# Minibinder edits against a Parcubacteria SPOR domain-containing protein

The target was a SPOR domain-containing protein from the Parcubacteria group.

Target sequence: MKKTEEKRVWRLEGYDTFEGGHDAFYPIEGEYESESAAQTAARQRLKKLERSQPSSSSGGQSSTGIQDRVYIVRPNGEKYRFSG

Starting binder: GLNWIRIEVKSLLKESDLKKIKKRVKPLERRIIDILVMFDDPESPIAVKLTRIAQHLDEILYILHVGEQNGIPDRIVLSKIRTNLNQILVILQ

Here is the predicted structure of the unmutated complex.
Amino acid sequence: MKKTEEKRVWRLEGYDTFEGGHDAFYPIEGEYESESAAQTAARQRLKKLERSQPSSSSGGQSSTGIQDRVYIVRPNGEKYRFSG
Amino acid sequence: GLNWIRIEVKSLLKESDLKKIKKRVKPLERRIIDILVMFDDPESPIAVKLTRIAQHLDEILYILHVGEQNGIPDRIVLSKIRTNLNQILVILQ
Repeated sequence: MKKTEEKRVWRLEGYDTFEGGHDAFYPIEGEYESESAAQTAARQRLKKLERSQPSSSSGGQSSTGIQDRVYIVRPNGEKYRFSG
Repeated sequence: GLNWIRIEVKSLLKESDLKKIKKRVKPLERRIIDILVMFDDPESPIAVKLTRIAQHLDEILYILHVGEQNGIPDRIVLSKIRTNLNQILVILQ
């Protein structure tokens, strides 16, 4: 049999900035087949977070803000904060 | 419906321990946000209500955060929290 390509999926995680620390990450539903698709979904999630957790009442995405953050998880498990 | 939110908010109004309030408010907010991301139309009446409720819950968390950072007396923090909880009940009328 020939080669079998592994399925490469990107995922999103939320980060509970109010809790903080390593245990603050939580899964966000969805799998994506490219980094560009994951970034588009992350951007939409940030828009929803700004609506429900407004910067005026939470400090937003600033260093002292408690608005939830969004991370993109690459297929190899590496994750990074998506800021926009 | 939204009755499960009303039940939790009424219960939170009876709580005076800020740590217990924090422990219960964050999961409530997250559940509502997760529901909101599933709406196609953010302007639907239910989505608008849930958005307003989530905003009040987020305000409560910010009040808790600021109160801890600045050493604000618990009674003052609690009063501001209860104001927000009562506004959620108004939204749910």

All structures were generated by a model, and effects on binding were predicted from those interfaces rather than measured.

## M38K, D58S and N70K

The M38K/D58S/N70K mutant was predicted to perform far worse than the starting binder, the first reference. D58, in binder helix 3, had rested against target Q53, while M38 and N70 had no stable target partner. The mutant could not be placed reliably, leaving the cause open.

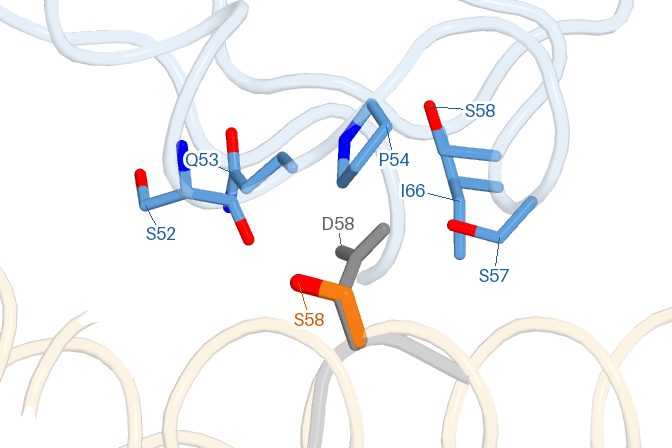
D58S overlaid on the earlier pose near target Q53 and I66, with the old side chain gray, the new one orange and target residues blue. Each close-up shows one of several predicted models, with close polar atoms joined by dashes; the discussion ignores those that don't recur across predictions.

## I33F and E43N

In the presence of I33F and E43N, predicted binding was greatly diminished. I33, in binder helix 2, had nestled against target L49, S52 and Q53, and the loop residue E43 had formed a salt bridge with target R51. No dependable complex emerged. Phenylalanine may have been too bulky, and asparagine lacked the charge to pair with arginine.

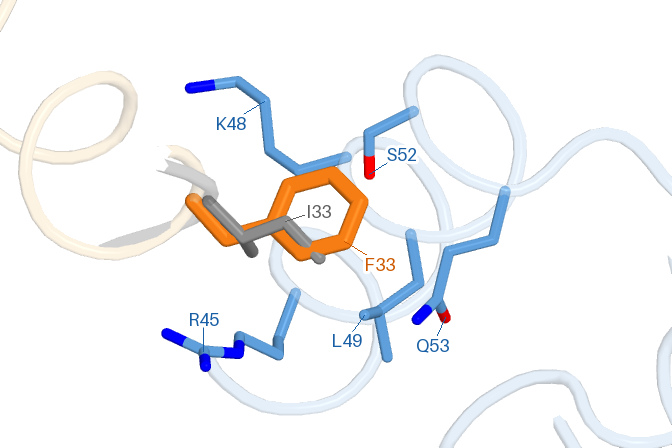
I33F overlaid on the earlier pose, with target L49, S52 and Q53.

## P42D and L61I

With P42D and L61I in place, modelled binding was stronger than for the reference. Binder P42 had offered target R51 only a backbone hydrogen bond, whereas D42 formed salt bridges with target K48 and R51. The backbone of nearby binder F39 also gained a hydrogen bond to K48. In helix 3, I61 lay against target F18 as leucine had.

An acid facing this basic patch was the likelier source of the gain, although neither edit was tested alone. Both were carried forward in the new reference.

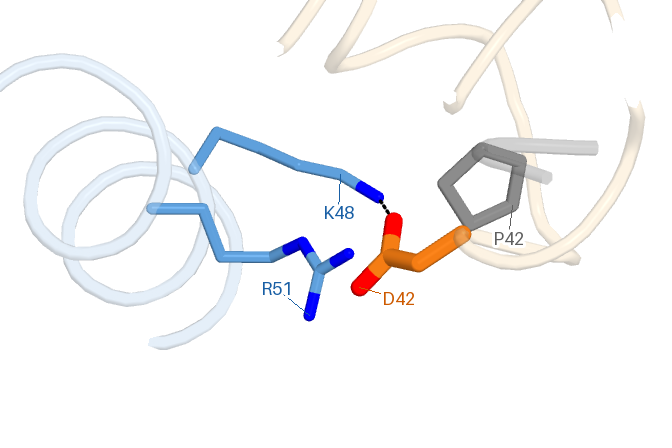
P42D beside target K48 and R51.

## D42Y and H65W

When D42Y and H65W were introduced, predicted binding was severely weakened. Tyrosine removed the binder loop's new charge opposite target K48 and R51. Tryptophan enlarged a helix 3 side chain that had fitted against target F18 and I66. Either could have mattered, but the mutant's placement was too uncertain to tell.

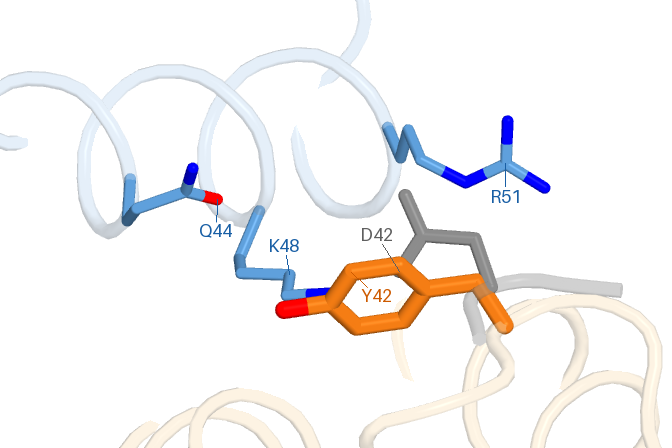
D42Y overlaid on the earlier pose, with target Q44, K48 and R51.

## F39W and I61K

F39W with I61K was notable for sharply impairing predicted binding. Binder W39 kept the backbone hydrogen bond to target K48, and K61 still touched target F18. Binder K26 shifted, losing its salt bridge to target D68 and gaining one to E19. Putting a charge in place of a hydrophobic partner for F18 may have been costly, though the contacts alone did not show why.

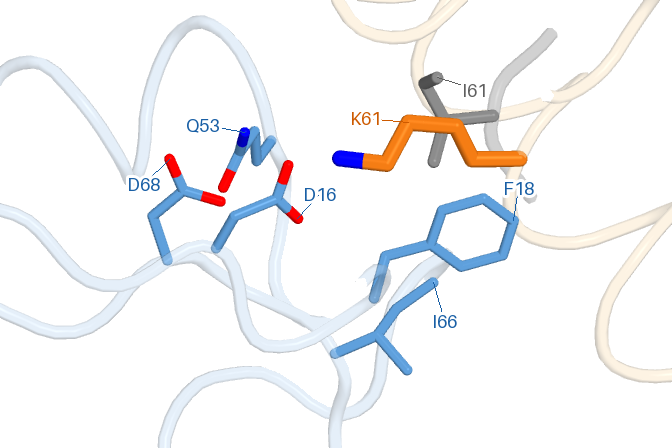
I61K with target F18, I66 and their neighbors.

## D42L, E43S and E68Q

Computationally, the binder carrying D42L, E43S and E68Q bound very unfavorably compared with the reference. L42 still leaned on target K48 and R51 but could not form salt bridges, and S43 no longer held R51. Binder Q68 lost the contact that glutamate had made with target F18, and the F39 backbone bond disappeared. Stripping the acids from the loop plausibly did much of the damage.

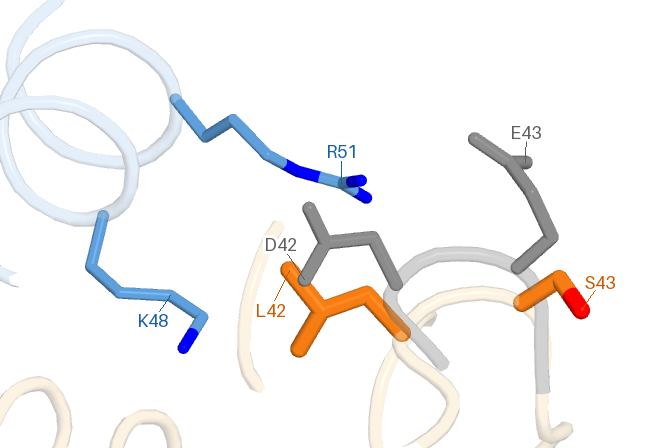
D42L and E43S opposite target K48 and R51.

## E29D and D42H

Against the target, the E29D/D42H mutant was predicted to perform far worse than the reference. E29, in binder helix 2, had hydrogen-bonded to target Q53 while sitting near the like-charged target D68. Aspartate kept that charge with less reach, and histidine removed the negative charge facing target K48 and R51. The model settled on no trustworthy arrangement.

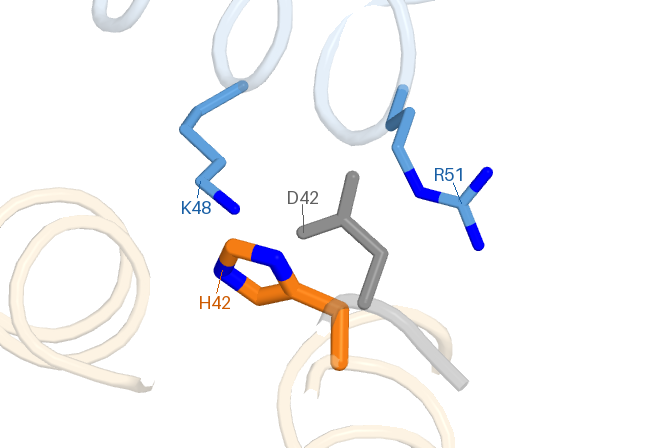
D42H overlaid on the earlier pose, with target K48 and R51.

## K26R and L64Q

In the presence of K26R and L64Q, modelled binding appeared much diminished. In binder helix 2, R26 kept lysine's salt bridges to target D16 and D68 and added a hydrogen bond to the backbone of target I66. Position 64 only grazed target F18, before and after. Binder I33 lost touch with target Q53, but these modest changes did not explain so large a drop.

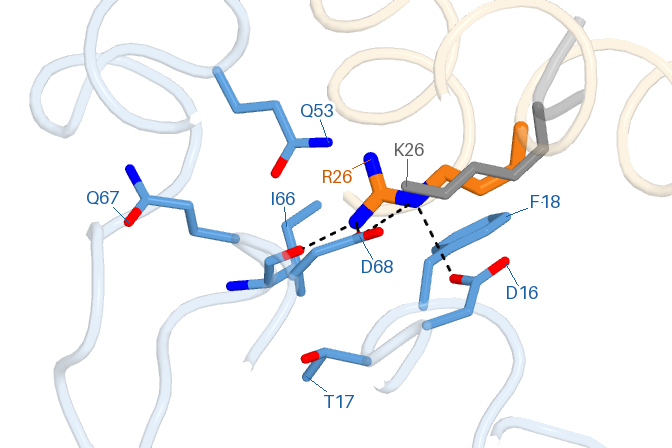
R26 replacing binder K26 near target D16, I66 and D68.

## K22E, E29K and D42N

With K22E, E29K and D42N in place, predicted binding was far weaker than for the reference. Binder K22 had paired with target E19, so glutamate there probably invited repulsion. K29 replaced the hydrogen-bond partner of target Q53, and N42 resembled aspartate without its charge. With no reliable complex to inspect, these effects could not be separated.

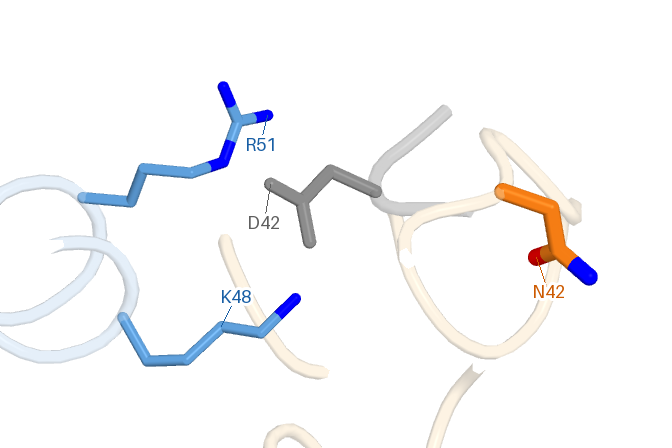
D42N overlaid on the earlier pose, with target K48 and R51.

## R30Y, T51D and Q55N

When R30Y, T51D and Q55N were introduced, computed binding was greatly weakened. Binder R30 had paired with target D16 and lain against Y26. In helix 3, T51 had touched target R51, and Q55 had hydrogen-bonded to that residue's backbone. The mutant's position was uncertain, but losing arginine's charge and glutamine's reach may have outweighed any benefit from another acid near R51.

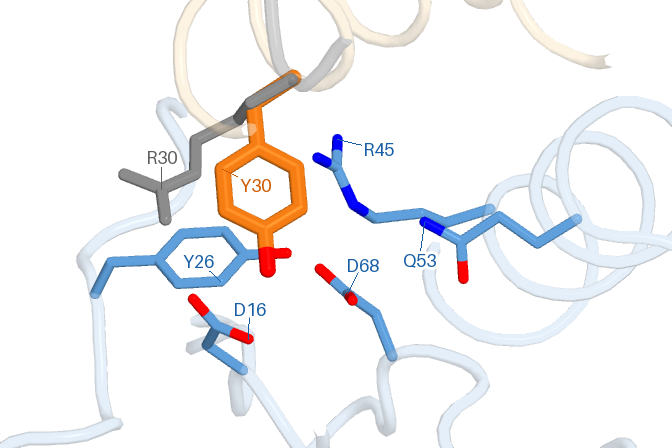
R30Y overlaid on the earlier pose, with target D16, Y26 and R45.

## A54S and H65V

The A54S/H65V pair was of interest because it strongly impaired predicted binding. In binder helix 3, S54 kept alanine's contact with target S52 and added a hydrogen bond. V65 still met target F18 but no longer reached I66, and binder Y62 lost target S57. Thinner coverage of this hydrophobic patch, or the cost of burying a hydroxyl, may have outweighed the new bond.

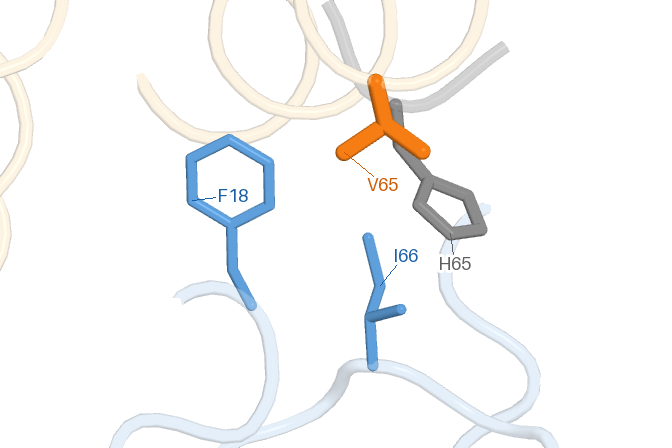
H65V beside target F18 and I66.

## R30E, E43H and Y62H

Computationally, the mutant with R30E, E43H and Y62H bound far less favorably than the reference and had no credible placement. E30 put an acid where the binder had paired with target D16, and H43 removed an acid that had paired with target R51. H62 shortened the side chain that had met target S57. The disrupted charge pairs were plausible causes.

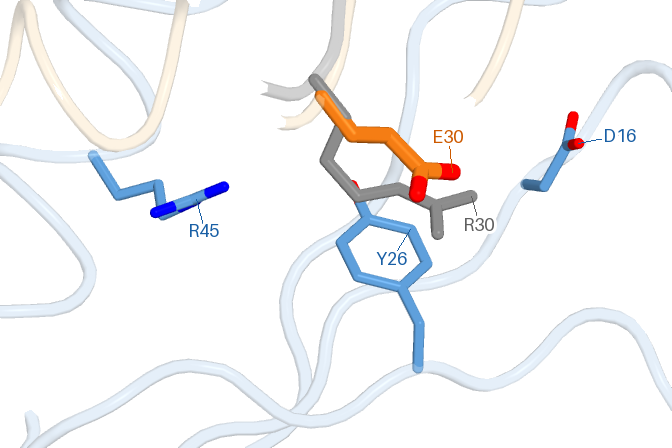
R30E with target D16, Y26 and R45.

## L36I, D42L and D58S

The L36I/D42L/D58S mutant was predicted to perform worse than the reference. Binder L36 had brushed target K48 and S52, whereas I36 made no lasting contact. L42 again gave up the salt bridges to target K48 and R51, and the F39 backbone bond was again lost. Binder S58 kept the contact with target Q53, so the loop edit seemed the likeliest cause.

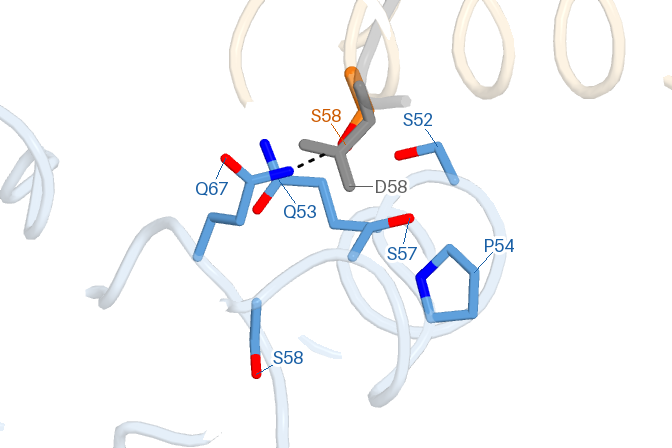
Binder edit D58S near target S52, Q53 and P54.

## Q55H and L64G

In the presence of Q55H and L64G, predicted binding fell steeply. Binder H55 retained target P54 but lost both S52 and the hydrogen bond to the R51 backbone. G64 no longer reached target F18, and binder I33 slipped off target S52 and Q53. Histidine may have had the wrong geometry for that bond, while glycine may have loosened helix 3.

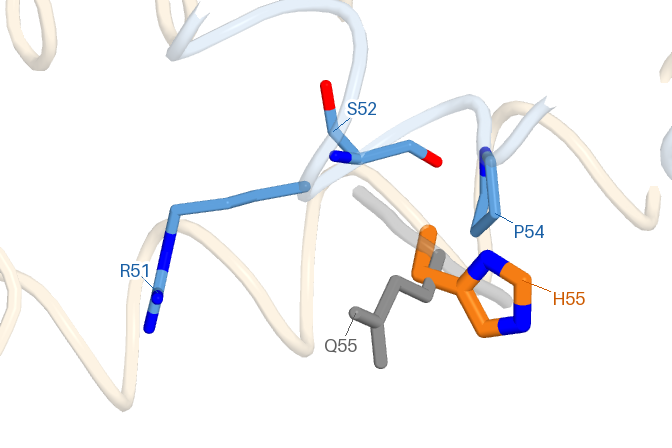
Q55H with target R51, S52 and P54.

## Q55R, D58Y and N70G

With Q55R, D58Y and N70G in place, predicted binding was far stronger than for the reference. Binder R55 preserved the hydrogen bond to the target R51 backbone and the contact with S52. Where D58 had touched only target Q53, Y58 also reached F18 and I66 and hydrogen-bonded to the I66 backbone. Loop position 70 stayed clear of the target, and binder K26 exchanged target D68 for E19.

The broader contact, the removal of an acid and a more accommodating loop were all possible explanations. All three edits were carried forward in the new reference.

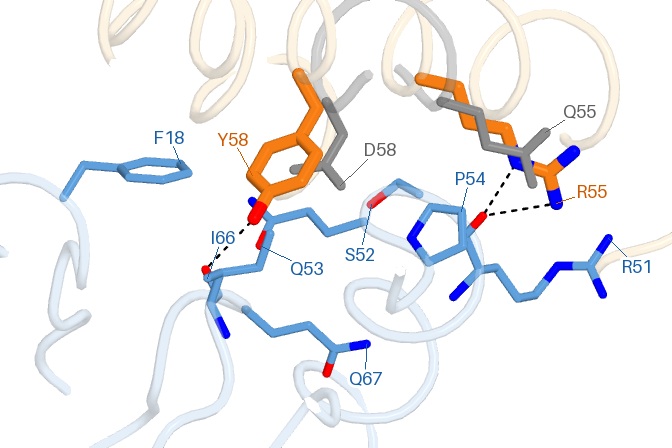
D58Y and Q55R with target F18, R51, S52, Q53 and I66.

## D34L and H65L

When D34L and H65L were introduced, predicted binding was much weakened, and the complex could not be modelled with confidence. D34, in binder helix 2, had formed a salt bridge with target R45, which leucine could not replace. L65 changed the ring lying against target F18 to a branched chain. Either loss may have contributed.

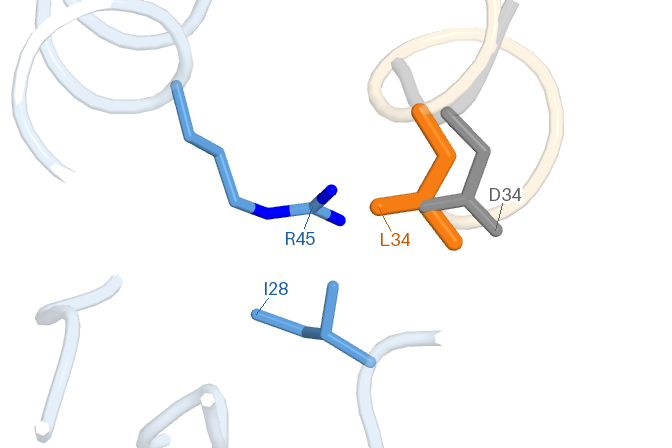
D34L overlaid on the earlier pose, with target I28 and R45.

## L36W, Y58H and H65N

The combination of L36W, Y58H and H65N merited a look because it impaired predicted binding. Binder W36 extended leucine's contact from target K48 to R51 and S52. H58 hydrogen-bonded to target Q53 but lost F18 and I66, while N65 still touched F18. Binder K22 lost target E19, and I33 lost target L49. The bulky tryptophan may have shifted helix 2, though no edit was isolated.

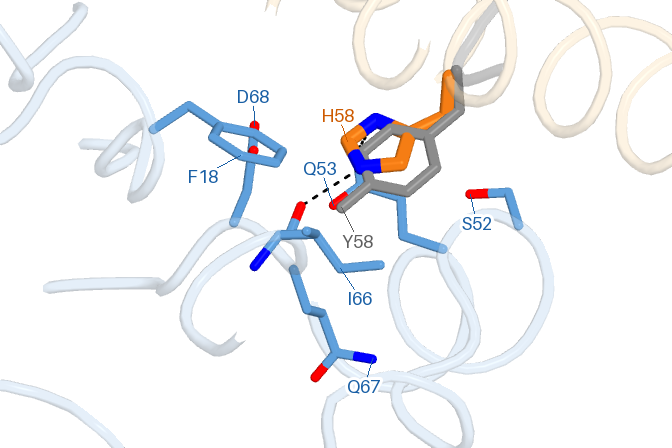
Y58H with target F18, Q53 and I66.

## R55Q and Y58S

Computationally, the binder carrying R55Q and Y58S bound comparably to the reference, which was retained. Binder Q55 made the same contacts as arginine, while S58 touched only target Q53.

The earlier large gain therefore did not appear to need arginine or tyrosine's extra contacts. This mutant still lacked D58 and still carried G70, which pointed to one or both of those changes instead.

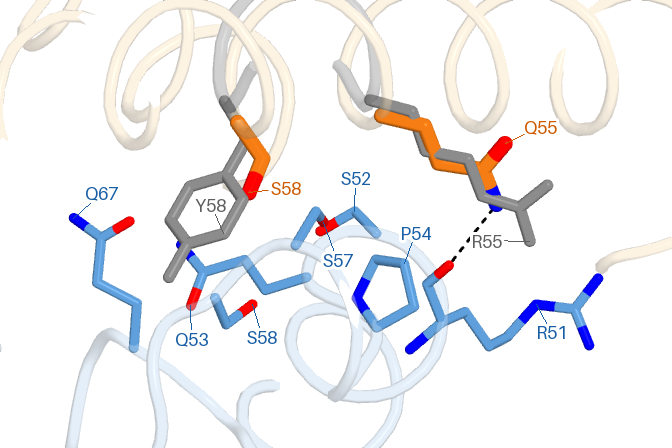
Y58S and R55Q with target R51, S52 and Q53.

## I33W, D42Q and I61V

Against the target, the I33W/D42Q/I61V mutant was predicted to perform far worse than the reference. Binder I33 had fitted against target R45 and L49, where tryptophan may have been too large. Q42 removed the charge that by now paired with target K47, K48 and R51, and V61 trimmed a partner of target F18. No convincing placement was found.

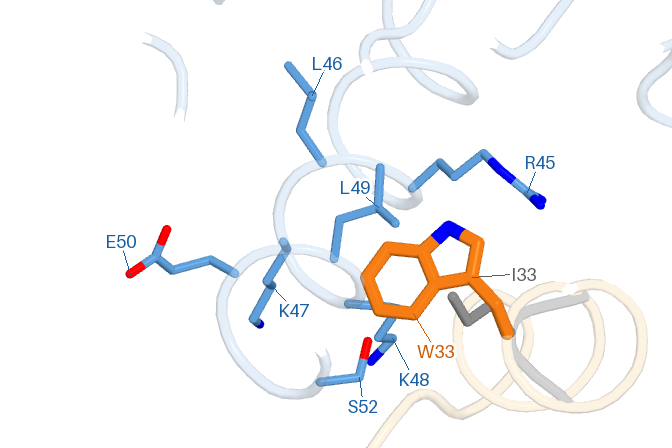
I33W overlaid on the earlier pose, with target R45, K48 and L49.

## The final design and what the target favored

The best design carried P42D, Q55R, D58Y, L61I and N70G. It was predicted to bind far better than the start, with a confidently modelled interface.

Final binder: GLNWIRIEVKSLLKESDLKKIKKRVKPLERRIIDILVMFDDDESPIAVKLTRIARHLYEIIYILHVGEQGGIPDRIVLSKIRTNLNQILVILQ

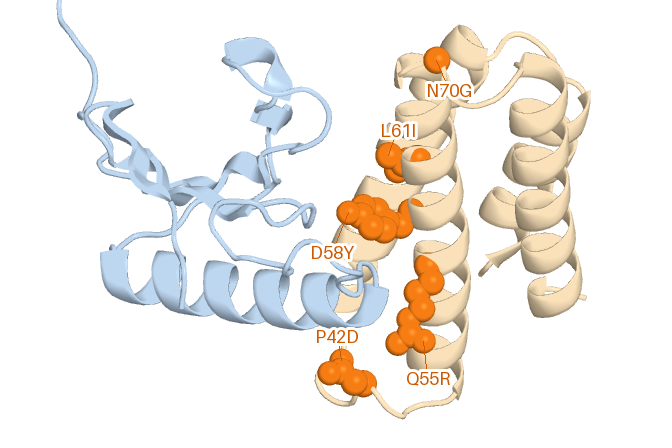
The final complex, with the target pale blue, the binder pale orange and the changed side chains as orange spheres.

The predictions favored matching the target's charges. Binder D34, D42 and E43 faced the basic helix carrying target R45, K47, K48 and R51, while binder K22, K26 and R30 faced target D16 and E19. Every mutant that replaced D42 fared worse, although each carried other edits too.

Between these charged patches, the predictions favored medium-sized aliphatic residues at binder positions 33, 36 and 37. Binder E29 hydrogen-bonded to target Q53, and either glutamine or arginine at 55 reached the target R51 backbone. Target F18 and I66 were covered by binder Y58 and Y62, with I61 and H65 also against F18. Position 58 accepted tyrosine or serine in the best-performing designs, both of which had G70.

Changes to avoid, judging from combined edits, included neutralizing or reversing the paired charges, large aromatics at 33, lysine at 61 and replacing H65. An added hydrogen bond or wider contact was not enough to ensure better predicted binding.